Scientist: The target is an EexN family lipoprotein from Sphingomonadaceae. Its site is helical, with small and hydrophobic side chains among charged ones, and the binder is a nanobody.

Target: MRACLPLTAVALALATGACTSEPRGKDHFERHPDELAAVLKACADGTHNVPQECANAADVDILRKARGSLGQ

Starting binder: EVQLVESGGRLVRTGGSLRLSCAASGFTSSVFFMGWFRQAPGKEREVVAAIFLRDGSTWHADFVKGRFTISRDNAKNTVYLQMNSLKPEDTAVYYCAAAVRRGYTSSDVIFYWGQGTQVTVSS

Predicted structure:
């Protein structure tokens, strides 16, 4: 059985057979920069259909740029 | 035209308080980030605090945690930095910044900067 929820806030994931676990949060992306980069690329390509992860990753990315490019 | 106008910087004594304001105008895209940066004489510019406009969450650098608070006025496009328990090492030019994202790659992030407001903390 698949737990698929086509909610507008999280449900830009394709409903056709997609099963979602809870989206990865900002703290997860902060700890895993390789996953952050992969998700950002997939969101830019339109192939990452988990809108909450795209939003979380974008927030972490901007903060990392602010800390890394100006404060080091 | 995008504009960020800082105000509120002045001379204060050690232990004092100060509130900086940043009025943002002209944004037609989704702003994801507004933040406060500072640059002390002879040092690199560093991020002090940030607010994420999607969900209202905030971030503060460890060197100001417990003393500085970023906030937003929902009725106005204005972001504030409340600065308490000020120390001489807080002396710097404080800059407001905003970022927009037109896509998800790093080249799609555009930062906009204010002109800065001077904060001086005397001993």
């Amino acid at each position: 059985m698949r737990a698929c929820l086509p909610l507008t806030a999280v449900a830009l994931a394709l409903a056709t057979g997609a099963c979602t676990s809870e989206p990865r949060g900002k703290d997860h992306f902060e700890r895993h920069p390789d996953e952050l980069a992969a998700v950002l690329k997939a969101c830019a390509d339109g192939t990452h259909n988990v809108p909450q992860e795209c939003a979380n990753a974008a927030d972490v990315d901007i903060l990392r740029k602010a800390r890394g490019s100006l404060g080091q | 035209e995008v504009q960020l106008v800082e105000s509120g910087g002045r001379l204060v004594r050690t232990g004092g308080s100060l509130r900086l304001s940043c009025a943002a105008s002209g944004f037609t895209s989704s702003v994801f980030f507004m933040g406060w940066f500072r640059q002390a004489p002879g040092k690199e510019r560093e991020v002090v605090a940030a607010i994420f406009l999607r969900d209202g969450s905030t971030w503060h650098a460890d060197f100001v945690k417990g003393r500085f608070t970023i906030s937003r006025d929902n009725a106005k496009n204005t972001v504030y930095l409340q600065m308490n328990s000020l120390k001489p090492e807080d002396t710097a030019v404080y800059y407001c910044a905003a970022a927009v994202r037109r896509g998800y790659t790093s080249s799609d992030v555009i930062f906009y900067w204010g002109q800065g407001t001077q904060v001086t903390v005397s001993s």

Colleague: Structures and binding effects alike are predictions from modelled interfaces, not measurements. Numbering runs sequentially along each chain, without an antibody scheme, and every mutation is in the binder.

Scientist: Tyr104Phe removes the hydroxyl from a CDR3 ring resting on target Cys43, Ala44, Cys54 and Ala58. What is the predicted effect on binding?

Colleague: None. The binder shifts and Phe104 has no steady contact, while its Phe52 reaches target Lys26 and its Trp59 reaches target Asp27 and Glu30. These gains may offset the losses. The starting design stays.

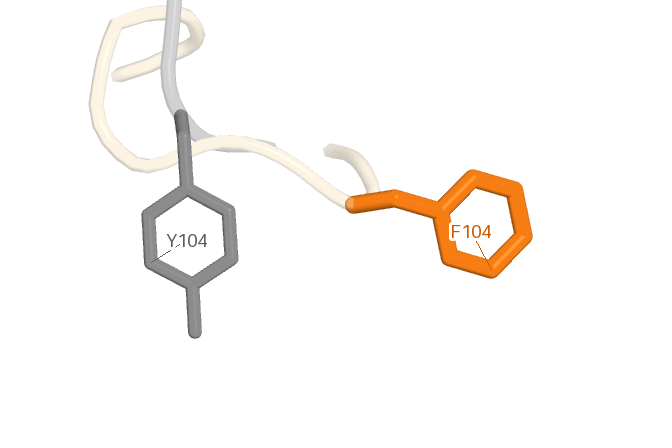
Tyr104Phe, with the old binder laid onto the new pose; close-ups show old side chains in gray, new ones in orange and target residues, when near enough, in blue. Here and below, any dashes link polar atoms that lie close in one sampled model; the text goes by what most predictions agree on, which may be fewer bonds.

Scientist: Trp59Leu shrinks a CDR2 residue lying against target Leu63 and Arg67. Is this mutant predicted to outperform the starting design?

Colleague: No, it underperforms, and no reliable pose emerges. Leucine probably cannot cover the surface that the broad indole ring does.

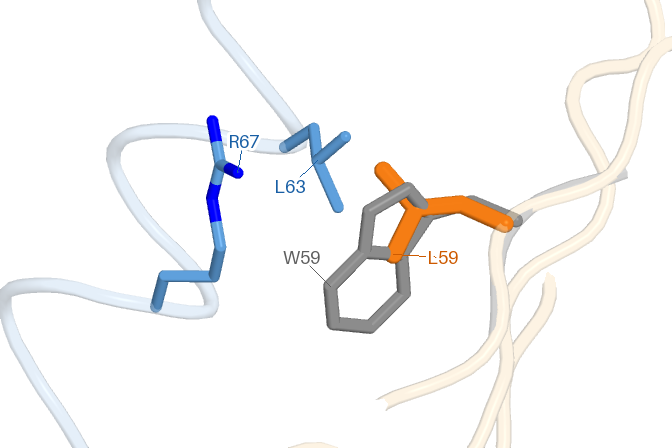
Trp59Leu laid onto the earlier pose, with target Leu63 and Arg67.

Scientist: Take Asp55Gln + Ser106Tyr. In CDR2, Asp55 forms a salt bridge with target Lys26 but sits near the like-charged target Asp59; in CDR3, Ser106 grazes target Lys65. Is the pair predicted to be affinity-enhancing, affinity-reducing or neutral?

Colleague: Neutral, so neither is kept. Gln55 hydrogen-bonds to target Gln52, Asn56 and Asp59, while Tyr106 finds no lasting partner. New bonds and less repulsion may balance the lost salt bridge.

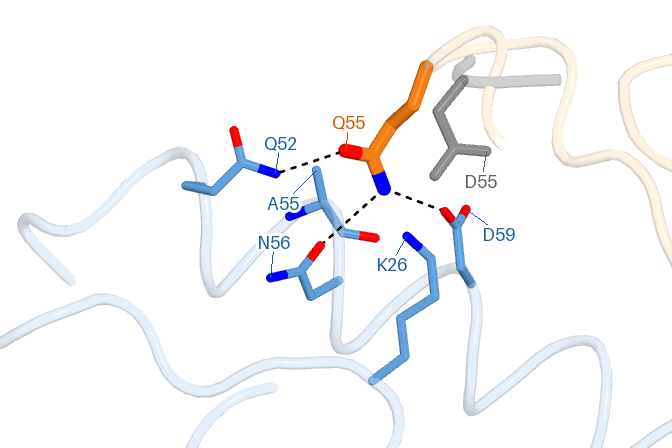
Asp55Gln, with target Lys26, Gln52, Ala55, Asn56 and Asp59.

Scientist: Thr105Arg lengthens a CDR3 residue that just brushes target Ala44. Would it be worth keeping?

Colleague: Yes, predicted binding improves, making this the best design so far. Arg105 rests against target Ala44 and forms a salt bridge with target Asp45. Its reach and charge probably outweigh the loss of two framework contacts with target Leu70.

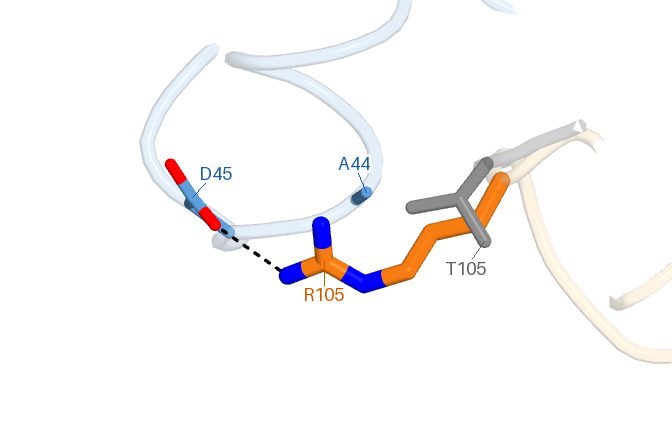
Thr105Arg, with target Ala44 and Asp45.

Scientist: Tyr104Asn + Phe111Asn replaces two CDR3 rings, the first on the target's cysteine and alanine patch, the second on target Ile62. How would that change the interaction?

Colleague: It is expected to weaken it, and the binder's placement becomes uncertain. Small polar amides likely suit these nonpolar surfaces poorly, though the two effects cannot be separated.

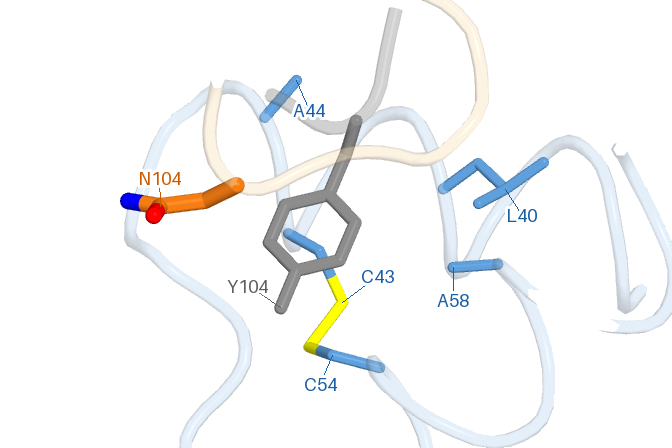
Tyr104Asn laid onto the earlier pose, with target Leu40, Cys43, Ala44, Cys54 and Ala58.

Scientist: Ser57Tyr + Val109Tyr alters a CDR2 serine hydrogen-bonded to target Lys26 and a CDR3 valine touching target Ile62. A verdict on the predicted binding consequence?

Colleague: Decline. There is no trustworthy pose to inspect, but two bulky rings may crowd places where small residues fit.

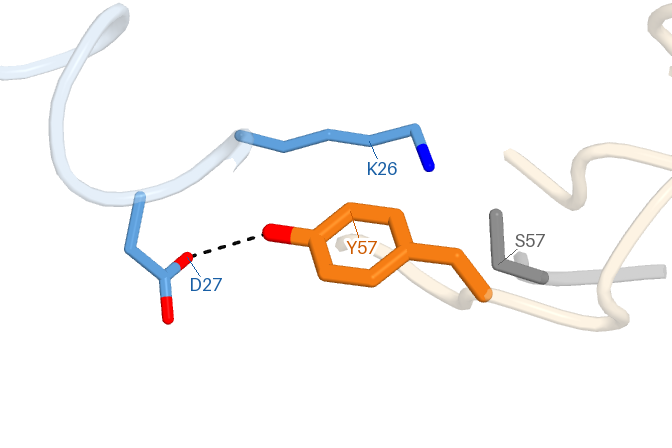
Ser57Tyr, with target Lys26 and Asp27.

Scientist: Tyr104Leu + Val109Gln changes the ring on the target's cysteine and alanine patch and the valine on target Ile62. Is it expected to outperform the best design so far?

Colleague: No, it underperforms. The pose shifts, Leu104 makes no steady contact and Gln109 only skims target Lys65. Binder Arg54 also loses target Ala55 and Asn56, so poorer CDR3 packing may unsettle CDR2.

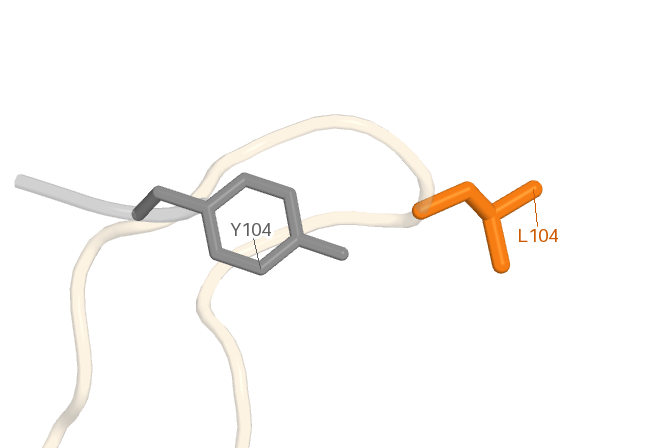
Tyr104Leu, with the old binder laid onto the new pose and no target residue near enough to draw.

Scientist: Ser107Thr adds a methyl group to a CDR3 residue with no regular target contact. How would you classify its predicted effect?

Colleague: Affinity-reducing. Thr107 has no partner either, but binder Arg105 loses target Ala44 and Asp45. The branched side chain may reshape the loop, at a cost that new packing by binder Phe33 and Phe111 does not repay.

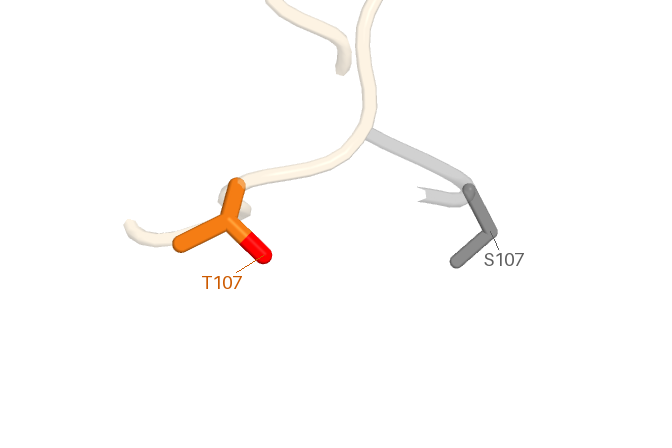
Ser107Thr, with the old binder laid onto the new pose and no target residue in drawing range.

Scientist: In CDR2, Phe52 lies on target Asp59 and Leu63. Binder Arg54, though near the positive target Lys26, touches target Ala55, hydrogen-bonds to Asn56 and pairs with Asp59. Would Phe52Gln + Arg54Leu be worth adopting?

Colleague: No, predicted binding declines. In a shifted pose, binder Gln52 hardly reaches target Asp59, Leu54 holds nothing steadily, and binder Asp55 loses its salt bridge to target Lys26. Giving up both ring packing and a polar network is the likely cause.

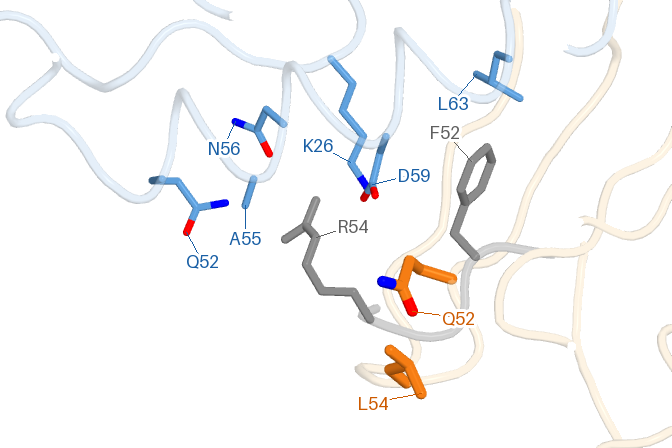
Phe52Gln + Arg54Leu, with target Lys26, Gln52, Ala55, Asn56, Asp59 and Leu63.

Scientist: Ser106Thr alters a CDR3 residue in faint contact with target Asp61 and Lys65. How would it change the interaction?

Colleague: It likely wouldn't, by the prediction. Thr106 gains a hydrogen bond to target Asp61, but that may merely replace bonds to water. Ser106 stays.

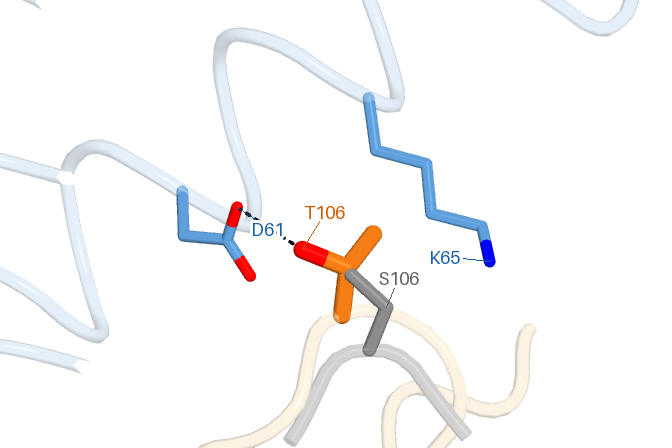
Ser106Thr, with target Asp61 and Lys65.

Scientist: Phe52Arg puts a positive charge where the ring meets target Asp59 and Leu63. What is the predicted binding consequence, briefly?

Colleague: A steep decline, with no dependable pose. Despite the acid nearby, this position seems to need a nonpolar ring, and another charge beside binder Arg54 and target Lys26 could add repulsion.

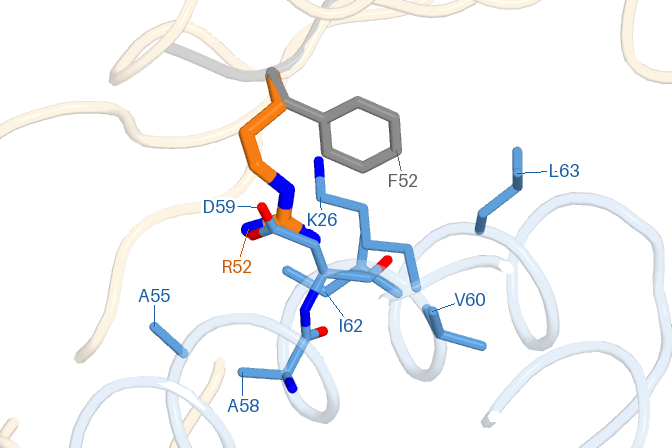
Phe52Arg laid onto the earlier pose, with target residues including Lys26, Asp59, Ile62 and Leu63.

Scientist: Asp55Tyr removes the acid that pairs with target Lys26 near target Asp59. Is this mutant predicted to beat the best design so far?

Colleague: No, it underperforms. The binder moves, Tyr55 has no stable contact, and binder Arg54 leaves target Ala55. The earlier glutamine mutant also lacked the salt bridge but made substitute hydrogen bonds, so some polar attachment here may be what matters.

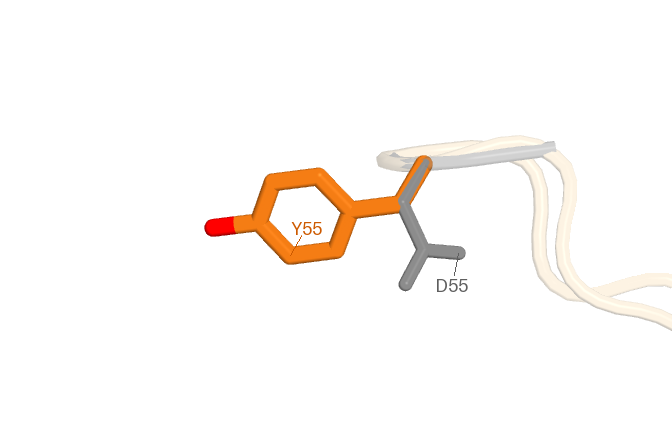
Asp55Tyr, with the old binder laid onto the new pose and no target residue close enough to show.

Scientist: Phe52His + Trp59Val changes both CDR2 rings on target Leu63, which also touch target Asp59 and Arg67 respectively. Is the prediction affinity-enhancing, affinity-reducing or neutral?

Colleague: Strongly affinity-reducing, with no convincing placement. A more polar ring and a short valine probably strip away much of the hydrophobic cover, consistent with the single mutants at both positions.

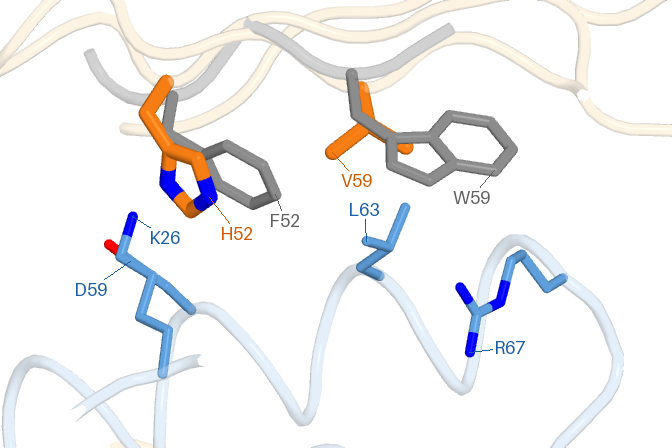
Phe52His + Trp59Val laid onto the earlier pose, with target Lys26, Asp59, Leu63 and Arg67.

Scientist: Phe52Lys + Tyr104Ile replaces one ring on target Asp59 and Leu63 and another on the target's cysteine and alanine patch. Would it be worth keeping?

Colleague: No, predicted binding falls sharply, and the pose is unresolved. Losing aromatic packing in two loops is a plausible reason, though neither mutation can take the blame alone.

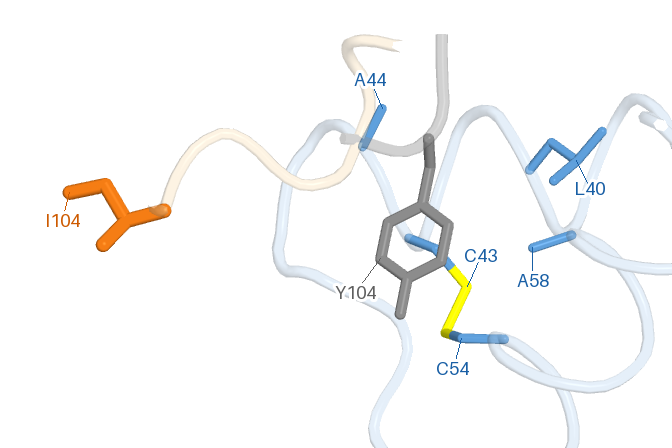
Tyr104Ile laid onto the earlier pose, with target Leu40, Cys43, Ala44, Cys54 and Ala58.

Scientist: Phe52Val + Phe111Tyr shrinks the residue on target Asp59 and Leu63 and adds a hydroxyl to the CDR3 ring on target Ile62. What would that do to the interaction?

Colleague: It is predicted to weaken it greatly, leaving no clear pose. Valine may be too small despite being hydrophobic, or the hydroxyl may be awkward to bury.

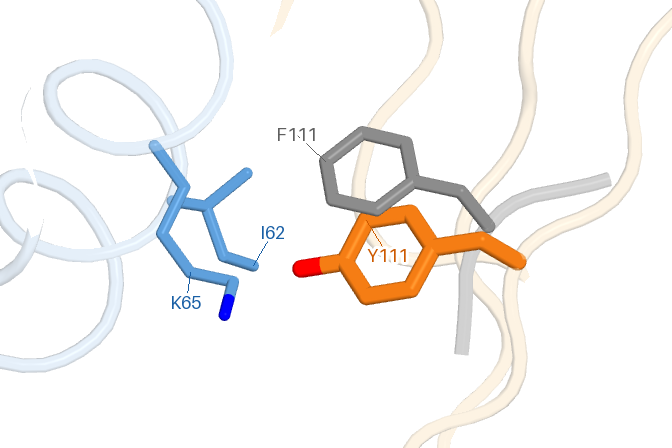
Phe111Tyr laid onto the earlier pose, with target Ile62 and Lys65.

Scientist: Phe32Lys + Phe33Met replaces two CDR1 rings, both against target Ile62. In brief, what is the predicted binding consequence?

Colleague: A large improvement, making this the best design so far. Both new residues still touch target Ile62, and binder Ala99 joins them. Binder Phe111 gains target Ala66, while binder Phe52 loses target Leu63. Flexible chains may fit around the isoleucine better than two rigid rings, but the credit belongs to the pair.

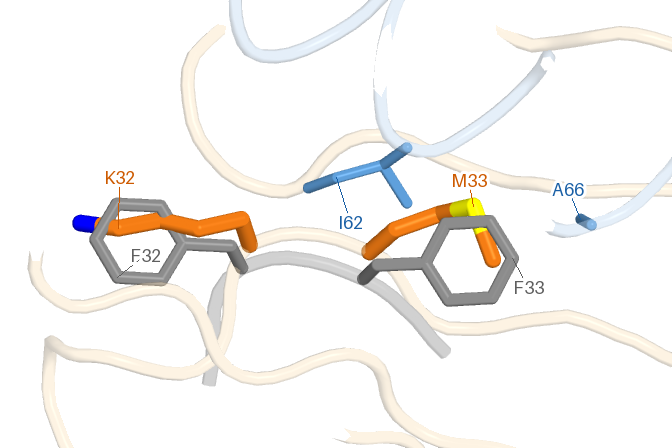
Phe32Lys + Phe33Met, with target Ile62 and Ala66.

Scientist: Ile110Thr puts a polar group at a CDR3 position with no consistent target contact. Is it predicted to outperform the best design so far?

Colleague: No, they perform alike. Thr110 also stays out of contact, which probably explains the indifference. Ile110 remains.

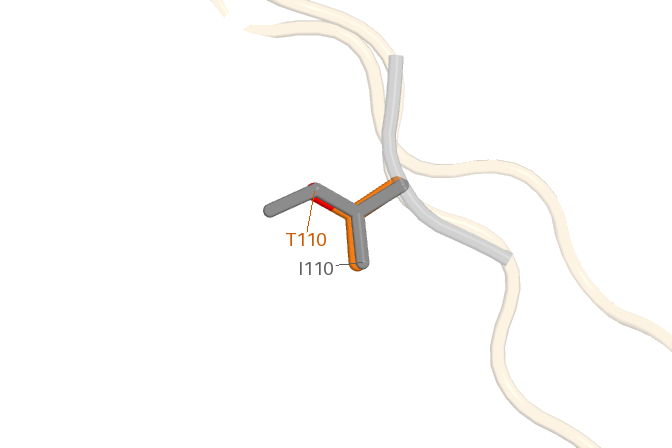
Ile110Thr, with no target residue near enough to draw.

Scientist: Which design is best overall?

Colleague: The one carrying Phe32Lys + Phe33Met + Thr105Arg. It is predicted to bind far better than the start, with moderate confidence in its modelled interface.

Its sequence is: EVQLVESGGRLVRTGGSLRLSCAASGFTSSVKMMGWFRQAPGKEREVVAAIFLRDGSTWHADFVKGRFTISRDNAKNTVYLQMNSLKPEDTAVYYCAAAVRRGYRSSDVIFYWGQGTQVTVSS

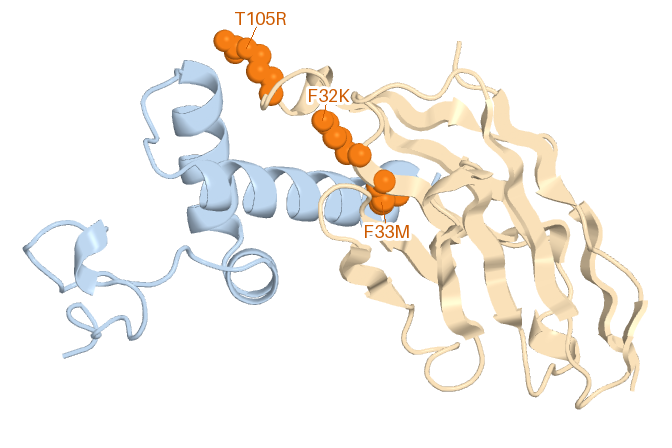
The whole final complex, with the target in pale blue, the binder in pale orange and the side chains changed from the start as orange spheres.

Scientist: So what does this target want from a binder?

Colleague: The predictions favor close nonpolar packing along the target helix from Ile62 to Leu70. Flexible binder Lys32 and Met33 meet target Ile62, helped by binder Ala99 and Val109, while binder Phe111 and framework Phe37, Val47 and Trp113 cover the stretch beyond. They also favor aromatic rings at binder Phe52, Trp59 and Tyr104, with phenylalanine tolerated at 104 in the starting design.

Around that packing, they favor polar partners: binder Arg54 for target Asp59, binder Arg101 for target Asp61, and binder Asp55 and Ser57 for target Lys26. Arginine is preferred to threonine at binder position 105, although in the final model it keeps target Ala44 without the salt bridge to Asp45.

In the binder, the predictions argue against a positive charge at 52, smaller aliphatic residues at 59, tyrosine at 55 and threonine at 107. Every paired change that removes the ring at 52, 104 or 111 also fares worse, and an extra hydrogen bond does not by itself ensure better predicted binding.